Engineer: The target is a monooxygenase from Paracoccaceae, and the site spans helical stretches and neighbouring loops. The binder is an antibody Fv.

Target: MNSPHFAGVLAKPVKAFVYAEMQVSVPFENAPWRDRNPVLKTQPGLLAKTWLSGLRTNTLGGFYAFDSVETAWAYALDVVPKTAIAVQAAPYTRVFNASQSEEANRYSNSPYFD

Starting design: VH: QVQLQESGPGLVKPSETLSLTCTVSGGSVSSRLYFWGWIRQPPGKGLEWIGSIVHRLPPDYNPSLKSRVTISVDTSKNQFSLKMNSMTAADTAVYYCARQQFLVQPGGPFRYYNIFAYWGQGTLVTVSS VL: QSALTQPPSVSGAPGQRVAISCTGSSANIGGGNSFHWYQQLPRTAPKLLIYGGSNRPSGVPDRFSGSQSGTSASLVITGLQPEDEADYFCQSYDIYTFTSVFGTGTKVTVL

The two are predicted to dock like this:
């Protein structure tokens, strides 16, 4: 299928983003990314995760790029709440349309659109 | 204290669907503090986790059984249920329901425990013509 | 990985020490790096014996102890008693896939 016109950092065009964080007091050196990243490779529709460690907010989270709005919502509605239960932490989650902001992001040289 | 009790048929014919129900008392199946799980044990053999559910979220299944298992919650009866399709003699086992409990111990790295703290008494399901 | 590996059986005389191993396959098995142990007396449901590798719930005798390192865990019974004759299972949980896995089980026989 077609992928030549998507020369950015992602294997496919991004269609949605998820921002998600957990209210946990975990310094990033103790964050479980070595165990989590292999599992993320199997997450439906996930193109990339950028890990985020909050400065003075006691938060650990990520910014996620998805290949569809549907897979982004499935992660936000199904995975994030289960993770929050499992780690006993309050979550904060937002889902964003990427297609509608494509022109602005190309203008701003976002790597997700090149 | 929470108590769990399995109910359902003790005999199932090959190729048919098993349907079991776990009745919860002393607690609420709709509580999102806990996952509600099914575990089975063939006679003389080990424990096998089948799947677990938390209310209003998709269940999680043992990958080896996922294609033929459905777990659901009925809040009106304070129950959760197991359906397993295409039963064979290899599925003869004692079936347990259990409540899973999460614990977090502070410290770095964080330790996340998931234990099966409360179990039903188990119900034997035999698959036989 | 479909199951954690345990020896099928161990035995000892009353008063002796027995050890049961539990082995996973990689750092990703279990997800949370914690192993839990259950005792199953004949014809009963399993009962939590050790959690978090080494913690004893209230009511579990101190002759039961546990340890873990990497993808492996050990349950030790000292001062073996006749009532310790049972099946013992380890269990681990992957917090990222939300999956549980039990060990293959070990029968402890008291001679």
């Amino acid at each position: 299928m077609n992928s030549p016109h998507f020369a950015g950092v992602l294997a496919k065009p991004v269609k949605a983003f998820v921002y998600a964080e957990m209210q946990v007091s975990v310094p990033f050196e103790n964050a479980p990314w070595r165990d989590r990243n292999p599992v993320l490779k199997t997450q439906p529709g996930l193109l990339a995760k950028t890990w985020l460690s909050g400065l003075r907010t006691n938060t650990l989270g990520g910014f996620y790029a998805f290949d569809s709005v549907e897979t982004a919502w499935a992660y936000a509605l199904d995975v994030v709440p289960k993770t929050a239960i499992a780690v006993q932490a309050a979550p904060y989650t937002r889902v964003f349309n990427a297609s509608q902001s494509e022109e602005a992001n190309r203008y701003s040289n976002s790597p997700y659109f090149d | 204290q929470v108590q769990l009790q399995e109910s359902g048929p003790g005999l199932v014919k090959p190729s048919e669907t098993l349907s079991l129900t776990c009745t919860v008392s002393g607690g609420s199946v709709s509580s999102r503090l806990y996952f509600w799980g099914w575990i089975r044990q063939p006679p003389g053999k080990g424990l096998e986790w089948i799947g677990s559910i938390v209310h209003r979220l998709p269940p999680d299944y043992n990958p080896s059984l996922k294609s033929r298992v459905t777990i659901s919650v009925d809040t009106s009866k304070n129950q959760f249920s197991l359906k397993m399709n295409s039963m064979t003699a290899a599925d003869t086992a004692v079936y347990y329901c259990a409540r899973q409990q999460f614990l977090v111990q502070p410290g770095g790295p964080f330790r996340y425990y998931n234990i099966f703290a409360y179990w039903g008494q188990g119900t034997l399901v035999t698959v036989s013509s | 990985q479909s199951a954690l590996t345990q020896p099928p059986s161990v035995s000892g005389a009353p008063g002796q020490r027995v050890a049961i191993s539990c082995t996973g396959s990689s750092a990703n098995i279990g997800g949370g790096n914690s192993f839990h142990w259950y005792q199953q007396l004949p014809r009963t449901a399993p009962k939590l014996l050790i959690y978090g590798g080494s913690n004893r719930p209230s009511g579990v005798p101190d002759r039961f102890s546990g340890s873990q390192s990497g993808t492996s865990a050990s349950l030790v019974i000292t001062g073996l008693q006749p009532e310790d004759e049972a099946d013992y299972f380890c269990q681990s949980y992957d917090i990222y896939t939300f999956t549980s896995v039990f060990g293959t089980g070990t029968k402890v026989t008291v001679l």

Analyst: Every structure and outcome here is computed rather than measured. H: and L: mark the binder's heavy and light chains, numbered sequentially rather than by an antibody scheme, and unprefixed residues are the target's. Each trial is built on and compared with the incumbent, the best design so far.

Engineer: In CDR-L3, L:Y96 rests against P32, R36 and V39, with a backbone hydrogen bond to R36. Does L:Y96->D reduce affinity?

Analyst: Yes, predicted affinity falls. Aspartate forms a salt bridge with R36 and still meets V39, but loses P32. Elsewhere, H:F110 replaces H:Y112 against V87. The charge pair probably cannot make up for the ring's broad surface.

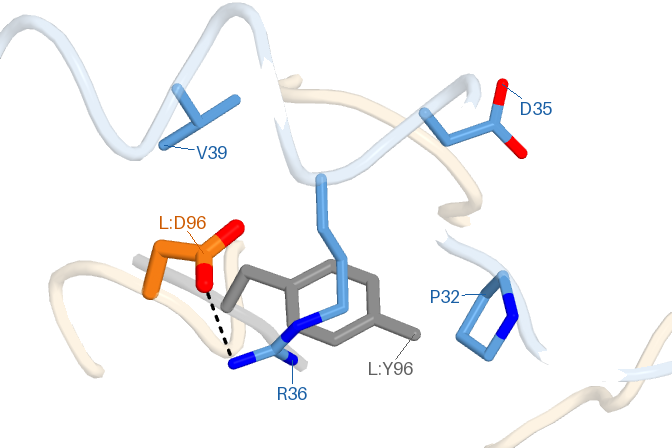
L:Y96->D beside P32, D35, R36 and V39, with the old side chain gray, the new one orange and target residues blue. Throughout, dashed lines are the polar contacts of just the one model drawn; the text goes by what most predictions agree on, which may be fewer bonds.

Engineer: In CDR-H3, H:L103 only grazes Q88, and H:G108 grazes N30. Does combining H:L103->W with H:G108->N favour binding or disfavour it?

Analyst: Neither, the prediction suggests. Tryptophan still only skims Q88, and asparagine skims V26. H:P109 gains V24 and V26 and H:F110 gains P32, while H:Y112 loses V87. Both substitutions may be too peripheral to matter much.

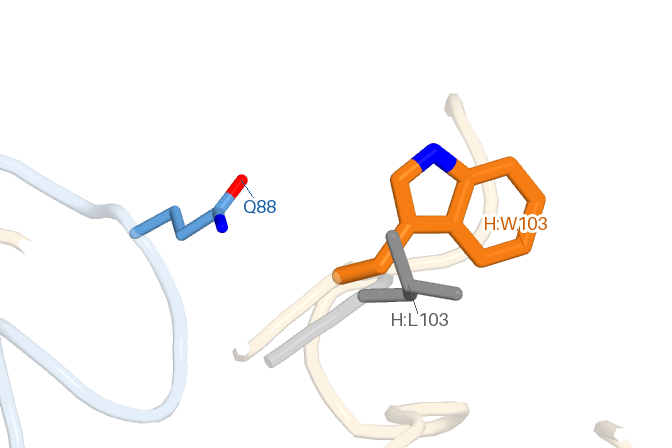
H:L103->W beside target Q88.

Engineer: H:L57 in CDR-H2 lies against P81 and K82, and L:G31 in CDR-L1 just reaches D35. Should I worry that H:L57->F with L:G31->I might wreck binding?

Analyst: Yes, binding is predicted to worsen greatly. The variant cannot be placed reliably, so contacts offer no explanation. Added bulk might cause crowding, but neither substitution can be singled out.

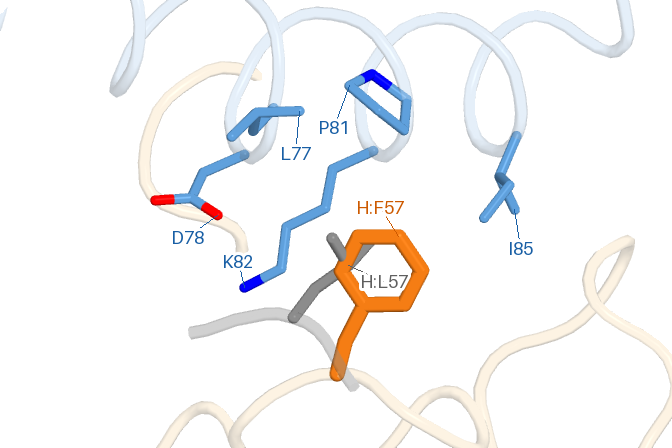
H:L57->F among target L77, D78, P81, K82 and I85.

Engineer: Back at L:Y96, against P32, R36 and V39, is L:Y96->K predicted to improve on the incumbent?

Analyst: No, it is a predicted step backward. Its placement is uncertain, but lysine gives up the ring and could bring a positive charge near R36, both plausible costs.

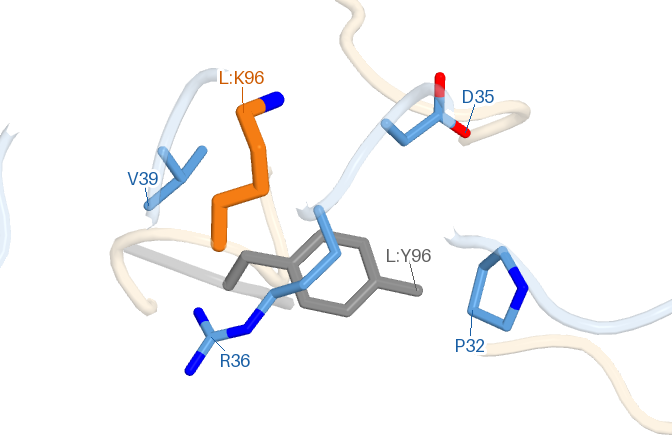
L:Y96->K laid onto the earlier design's pose, with target P32, D35, R36 and V39.

Engineer: L:Y96->F removes only the hydroxyl from that same tyrosine. Is it likely to make the binder stickier?

Analyst: Yes, it is predicted to be stickier, and it becomes the incumbent. Phenylalanine keeps P32, R36 and V39 and adds D35, though the backbone hydrogen bond goes. H:F110 also gains P32. Despite its charged residues, this patch seems to prefer a nonpolar ring, which can lie against proline, valine and arginine's hydrocarbon stem.

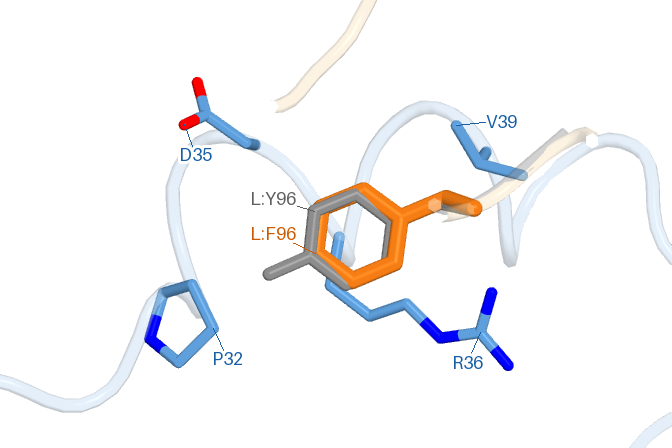
L:Y96->F with target P32, D35, R36 and V39.

Engineer: H:L103 still sits at the edge of Q88. Does H:L103->K reduce affinity?

Analyst: No, predicted affinity stays about level, so leucine remains. Lysine hardly reaches Q88 either. With leucine, tryptophan and lysine faring alike, this side chain probably contributes little.

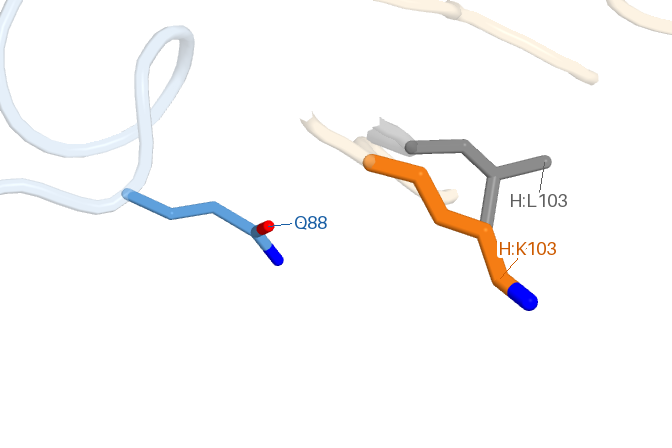
H:L103->K beside target Q88.

Engineer: H:R32 in CDR-H1 brushes P81 and I85. Does H:R32->V favour binding or disfavour it?

Analyst: Neither, as modelled, and the incumbent stands. Valine keeps only a glancing contact with I85. The arginine's charge and reach apparently do little for this interface.

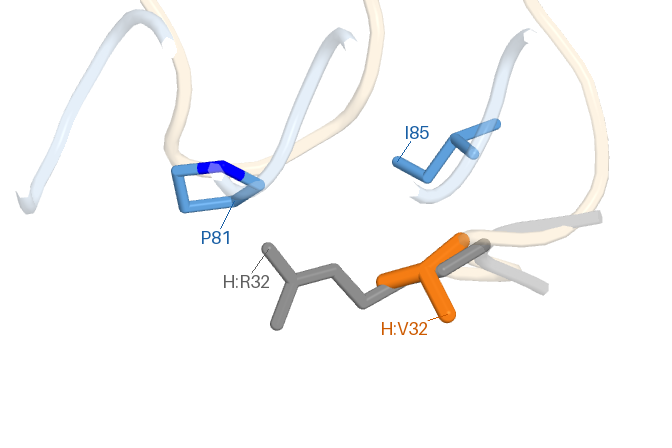
H:R32->V near target P81 and I85.

Engineer: H:L57 meets P81 and K82, while L:F96 covers P32, D35, R36 and V39. I'm worried H:L57->F with L:F96->V might wreck binding. Should I be?

Analyst: Yes, predicted binding is far worse, and no dependable arrangement emerges. Both trials containing H:L57->F fare very badly, which casts suspicion on it without isolating it. Losing the L:F96 ring could also contribute.

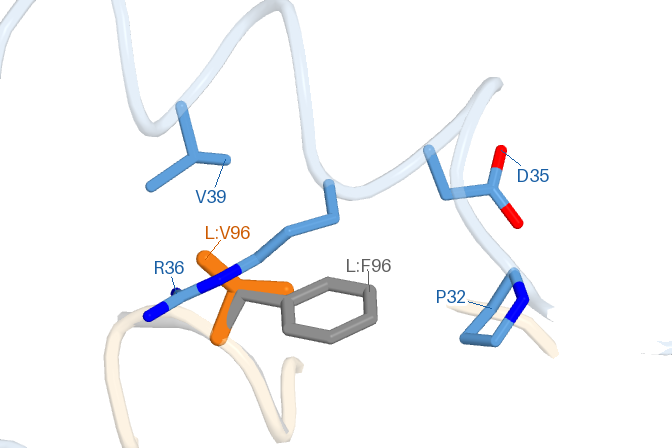
L:F96->V laid onto the earlier design's pose, with target P32, D35, R36 and V39.

Engineer: L:F98 in CDR-L3 presses against K82 and T83. Is L:F98->L predicted to be an improvement on the incumbent?

Analyst: No, it is computed to be a large step backward. Leucine holds K82 but loses T83. Being hydrophobic is apparently not enough here, and the ring's reach and flat shape probably matter for fitting this helix.

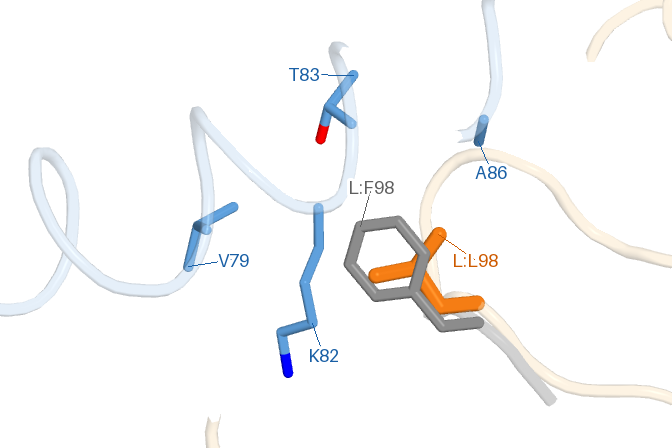
L:F98->L among target V79, K82, T83 and A86.

Engineer: H:P58 in CDR-H2 touches D78 and has a backbone hydrogen bond to K82. Is H:P58->S likely to make the binder stickier?

Analyst: Yes, tighter binding is predicted, and the substitution is kept. Serine hydrogen bonds to D78 and K82 through both backbone and side chain. Proline has neither a backbone NH nor a hydroxyl, so serine likely suits these charged neighbours better.

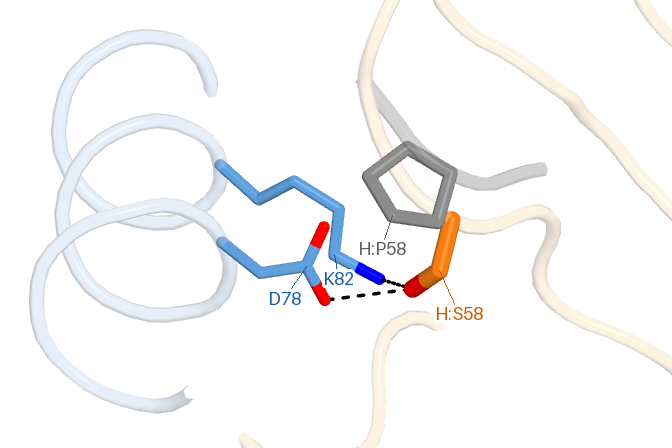
H:P58->S beside target D78 and K82.

Engineer: H:F35 in CDR-H1 leans on I85, and L:G31 now has a backbone hydrogen bond to D35. Does H:F35->M with L:G31->P reduce affinity?

Analyst: No, computed affinity is about the same, and neither is kept. Methionine finds no lasting contact, proline rests against D35 in place of the hydrogen bond, and H:D60 loses its packing against K82. The contacts don't explain why these losses cost so little.

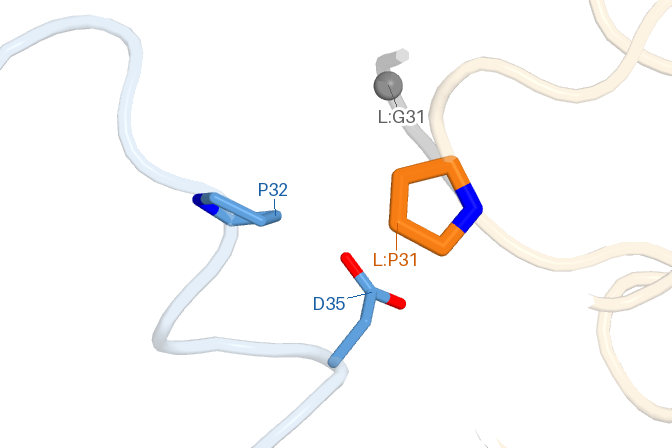
L:G31->P near target P32 and D35.

Engineer: H:L57 lies on P81 and K82, and H:Y112 in CDR-H3 lies on V87. Does H:L57->V with H:Y112->R favour binding or disfavour it?

Analyst: The pair is predicted to disfavour it. Yet valine keeps P81 and K82 and adds D78, arginine keeps V87, and H:P109 gains V24, V26 and V87. More contacts need not mean a better fit, and these don't reveal the cause.

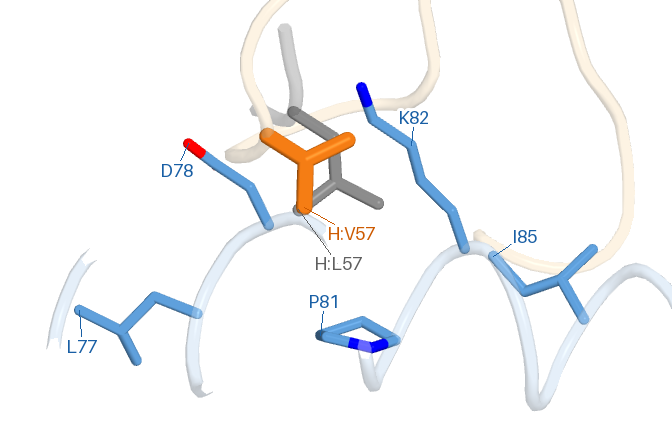
H:L57->V among target L77, D78, P81, K82 and I85.

Engineer: Should I worry about H:Y112->R alone, replacing that tyrosine against V87?

Analyst: No, it seems to leave predicted binding alone, so tyrosine stays. Arginine rests on V87 and hydrogen bonds to its backbone, while H:P109 gains V24 and V26 and H:F110 gains target L60. This points to H:L57->V as the liability in the previous pair, perhaps because a shorter, beta-branched side chain fits less well than leucine.

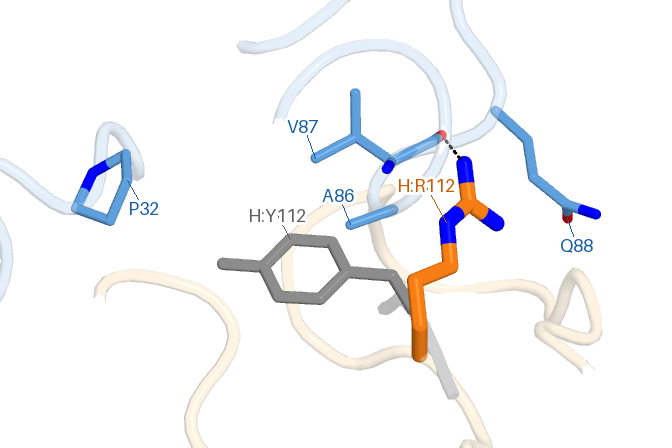
H:Y112->R with target P32, A86, V87 and Q88.

Engineer: Neither L:G32 in CDR-L1 nor L:D94 in CDR-L3 touches the target consistently. Is L:G32->V with L:D94->N predicted to improve on the incumbent?

Analyst: Yes, it is a predicted improvement, and both carry forward. Valine now reaches target P32, while asparagine still has no stable partner on the target. The new nonpolar contact may help, as might removing a charge, but the trial cannot separate them.

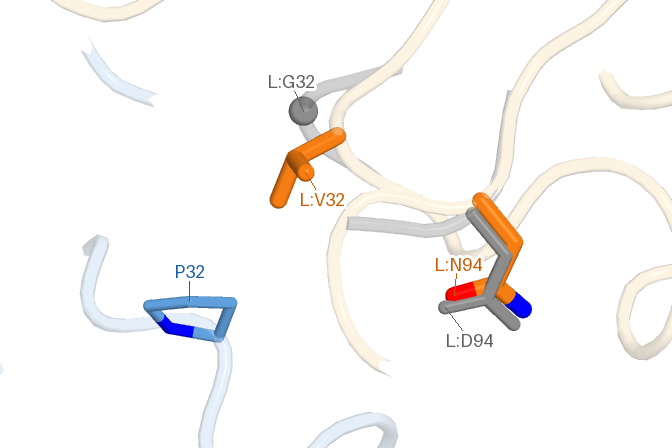
L:G32->V and L:D94->N with target P32.

Engineer: L:G30 in CDR-L1 skims D35, and L:F96 covers P32, D35, R36 and V39. Is L:G30->P with L:F96->Y likely to make the binder stickier?

Analyst: No, it is expected to be less sticky. Proline settles against D35 and tyrosine keeps the ring's partners, but L:V32 loses target P32. The result fits the earlier preference for phenylalanine, though proline could also be reshaping CDR-L1.

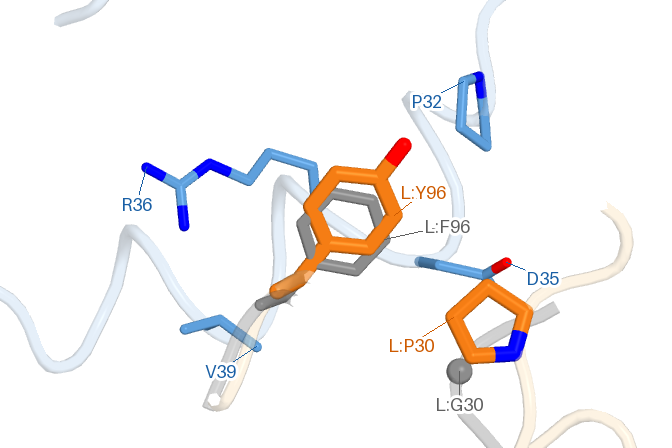
L:F96->Y and L:G30->P with target P32, D35, R36 and V39.

Engineer: H:V54 in CDR-H2 sits against I85, and H:P109 in CDR-H3 has no persistent target contact. Does H:V54->A with H:P109->K reduce affinity?

Analyst: No, predicted affinity rises, and this becomes the incumbent. Alanine only grazes I85, and lysine brushes V26 and N30. Nearby, H:G108 gains a backbone hydrogen bond to N30, and H:F110 gains V87. Removing proline may let CDR-H3 settle differently, but neither substitution can take the credit alone.

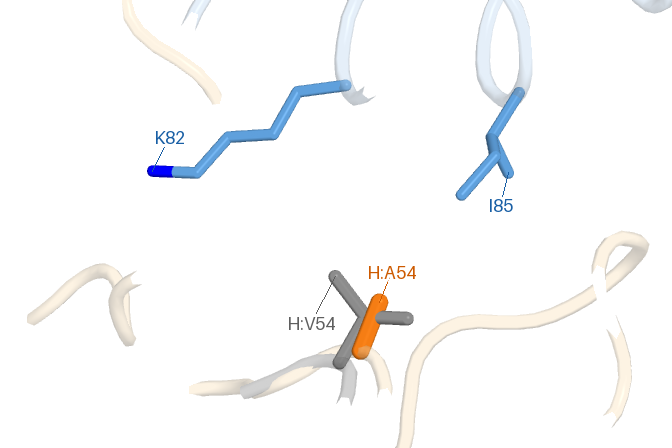
H:V54->A beside target K82 and I85.

Engineer: Which design comes out best overall?

Analyst: That last incumbent, which carries H:V54->A, H:P58->S, H:P109->K, L:G32->V, L:D94->N and L:Y96->F. It is predicted to bind far better than the start, and its interface is modelled with confidence.

Final design: VH: QVQLQESGPGLVKPSETLSLTCTVSGGSVSSRLYFWGWIRQPPGKGLEWIGSIAHRLSPDYNPSLKSRVTISVDTSKNQFSLKMNSMTAADTAVYYCARQQFLVQPGGKFRYYNIFAYWGQGTLVTVSS VL: QSALTQPPSVSGAPGQRVAISCTGSSANIGGVNSFHWYQQLPRTAPKLLIYGGSNRPSGVPDRFSGSQSGTSASLVITGLQPEDEADYFCQSYNIFTFTSVFGTGTKVTVL

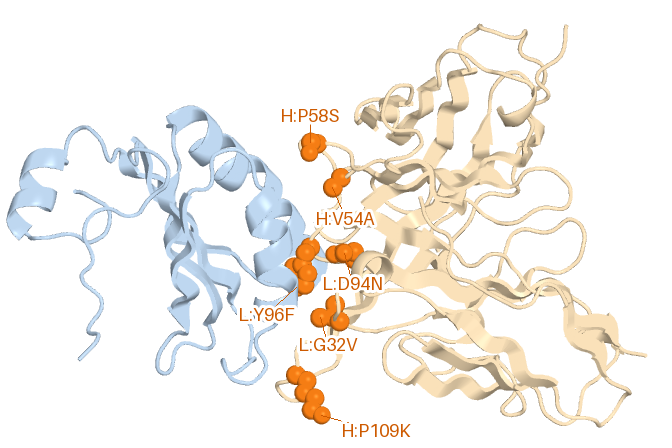
The whole final complex, with the target pale blue, the binder pale orange and side chains that differ from the start as orange spheres.

Engineer: What does this target want from a binder?

Analyst: The predictions favour phenylalanine rings in CDR-L3, with L:F96 over P32, D35, R36 and V39, and L:F98 against V79, K82 and T83. In CDR-H2 they favour leucine at H:57, against P81 and K82, and a small hydrogen-bonding residue, H:S58, facing D78 and K82.

The final model also has H:D60 in a salt bridge with K82, H:F102 on I85, A86 and Q88, and H:F110 on V26, P32 and V87, though no trial varies them. L:V32 with L:N94, and H:A54 with H:K109, are supported only as pairs. H:R32, H:L103 and H:Y112 tolerate the replacements tried, without gain.

The predictions argue against a charge or a hydroxyl at L:96, against trading the L:F98 ring for leucine and, less directly, against making H:L57 either bulkier or shorter.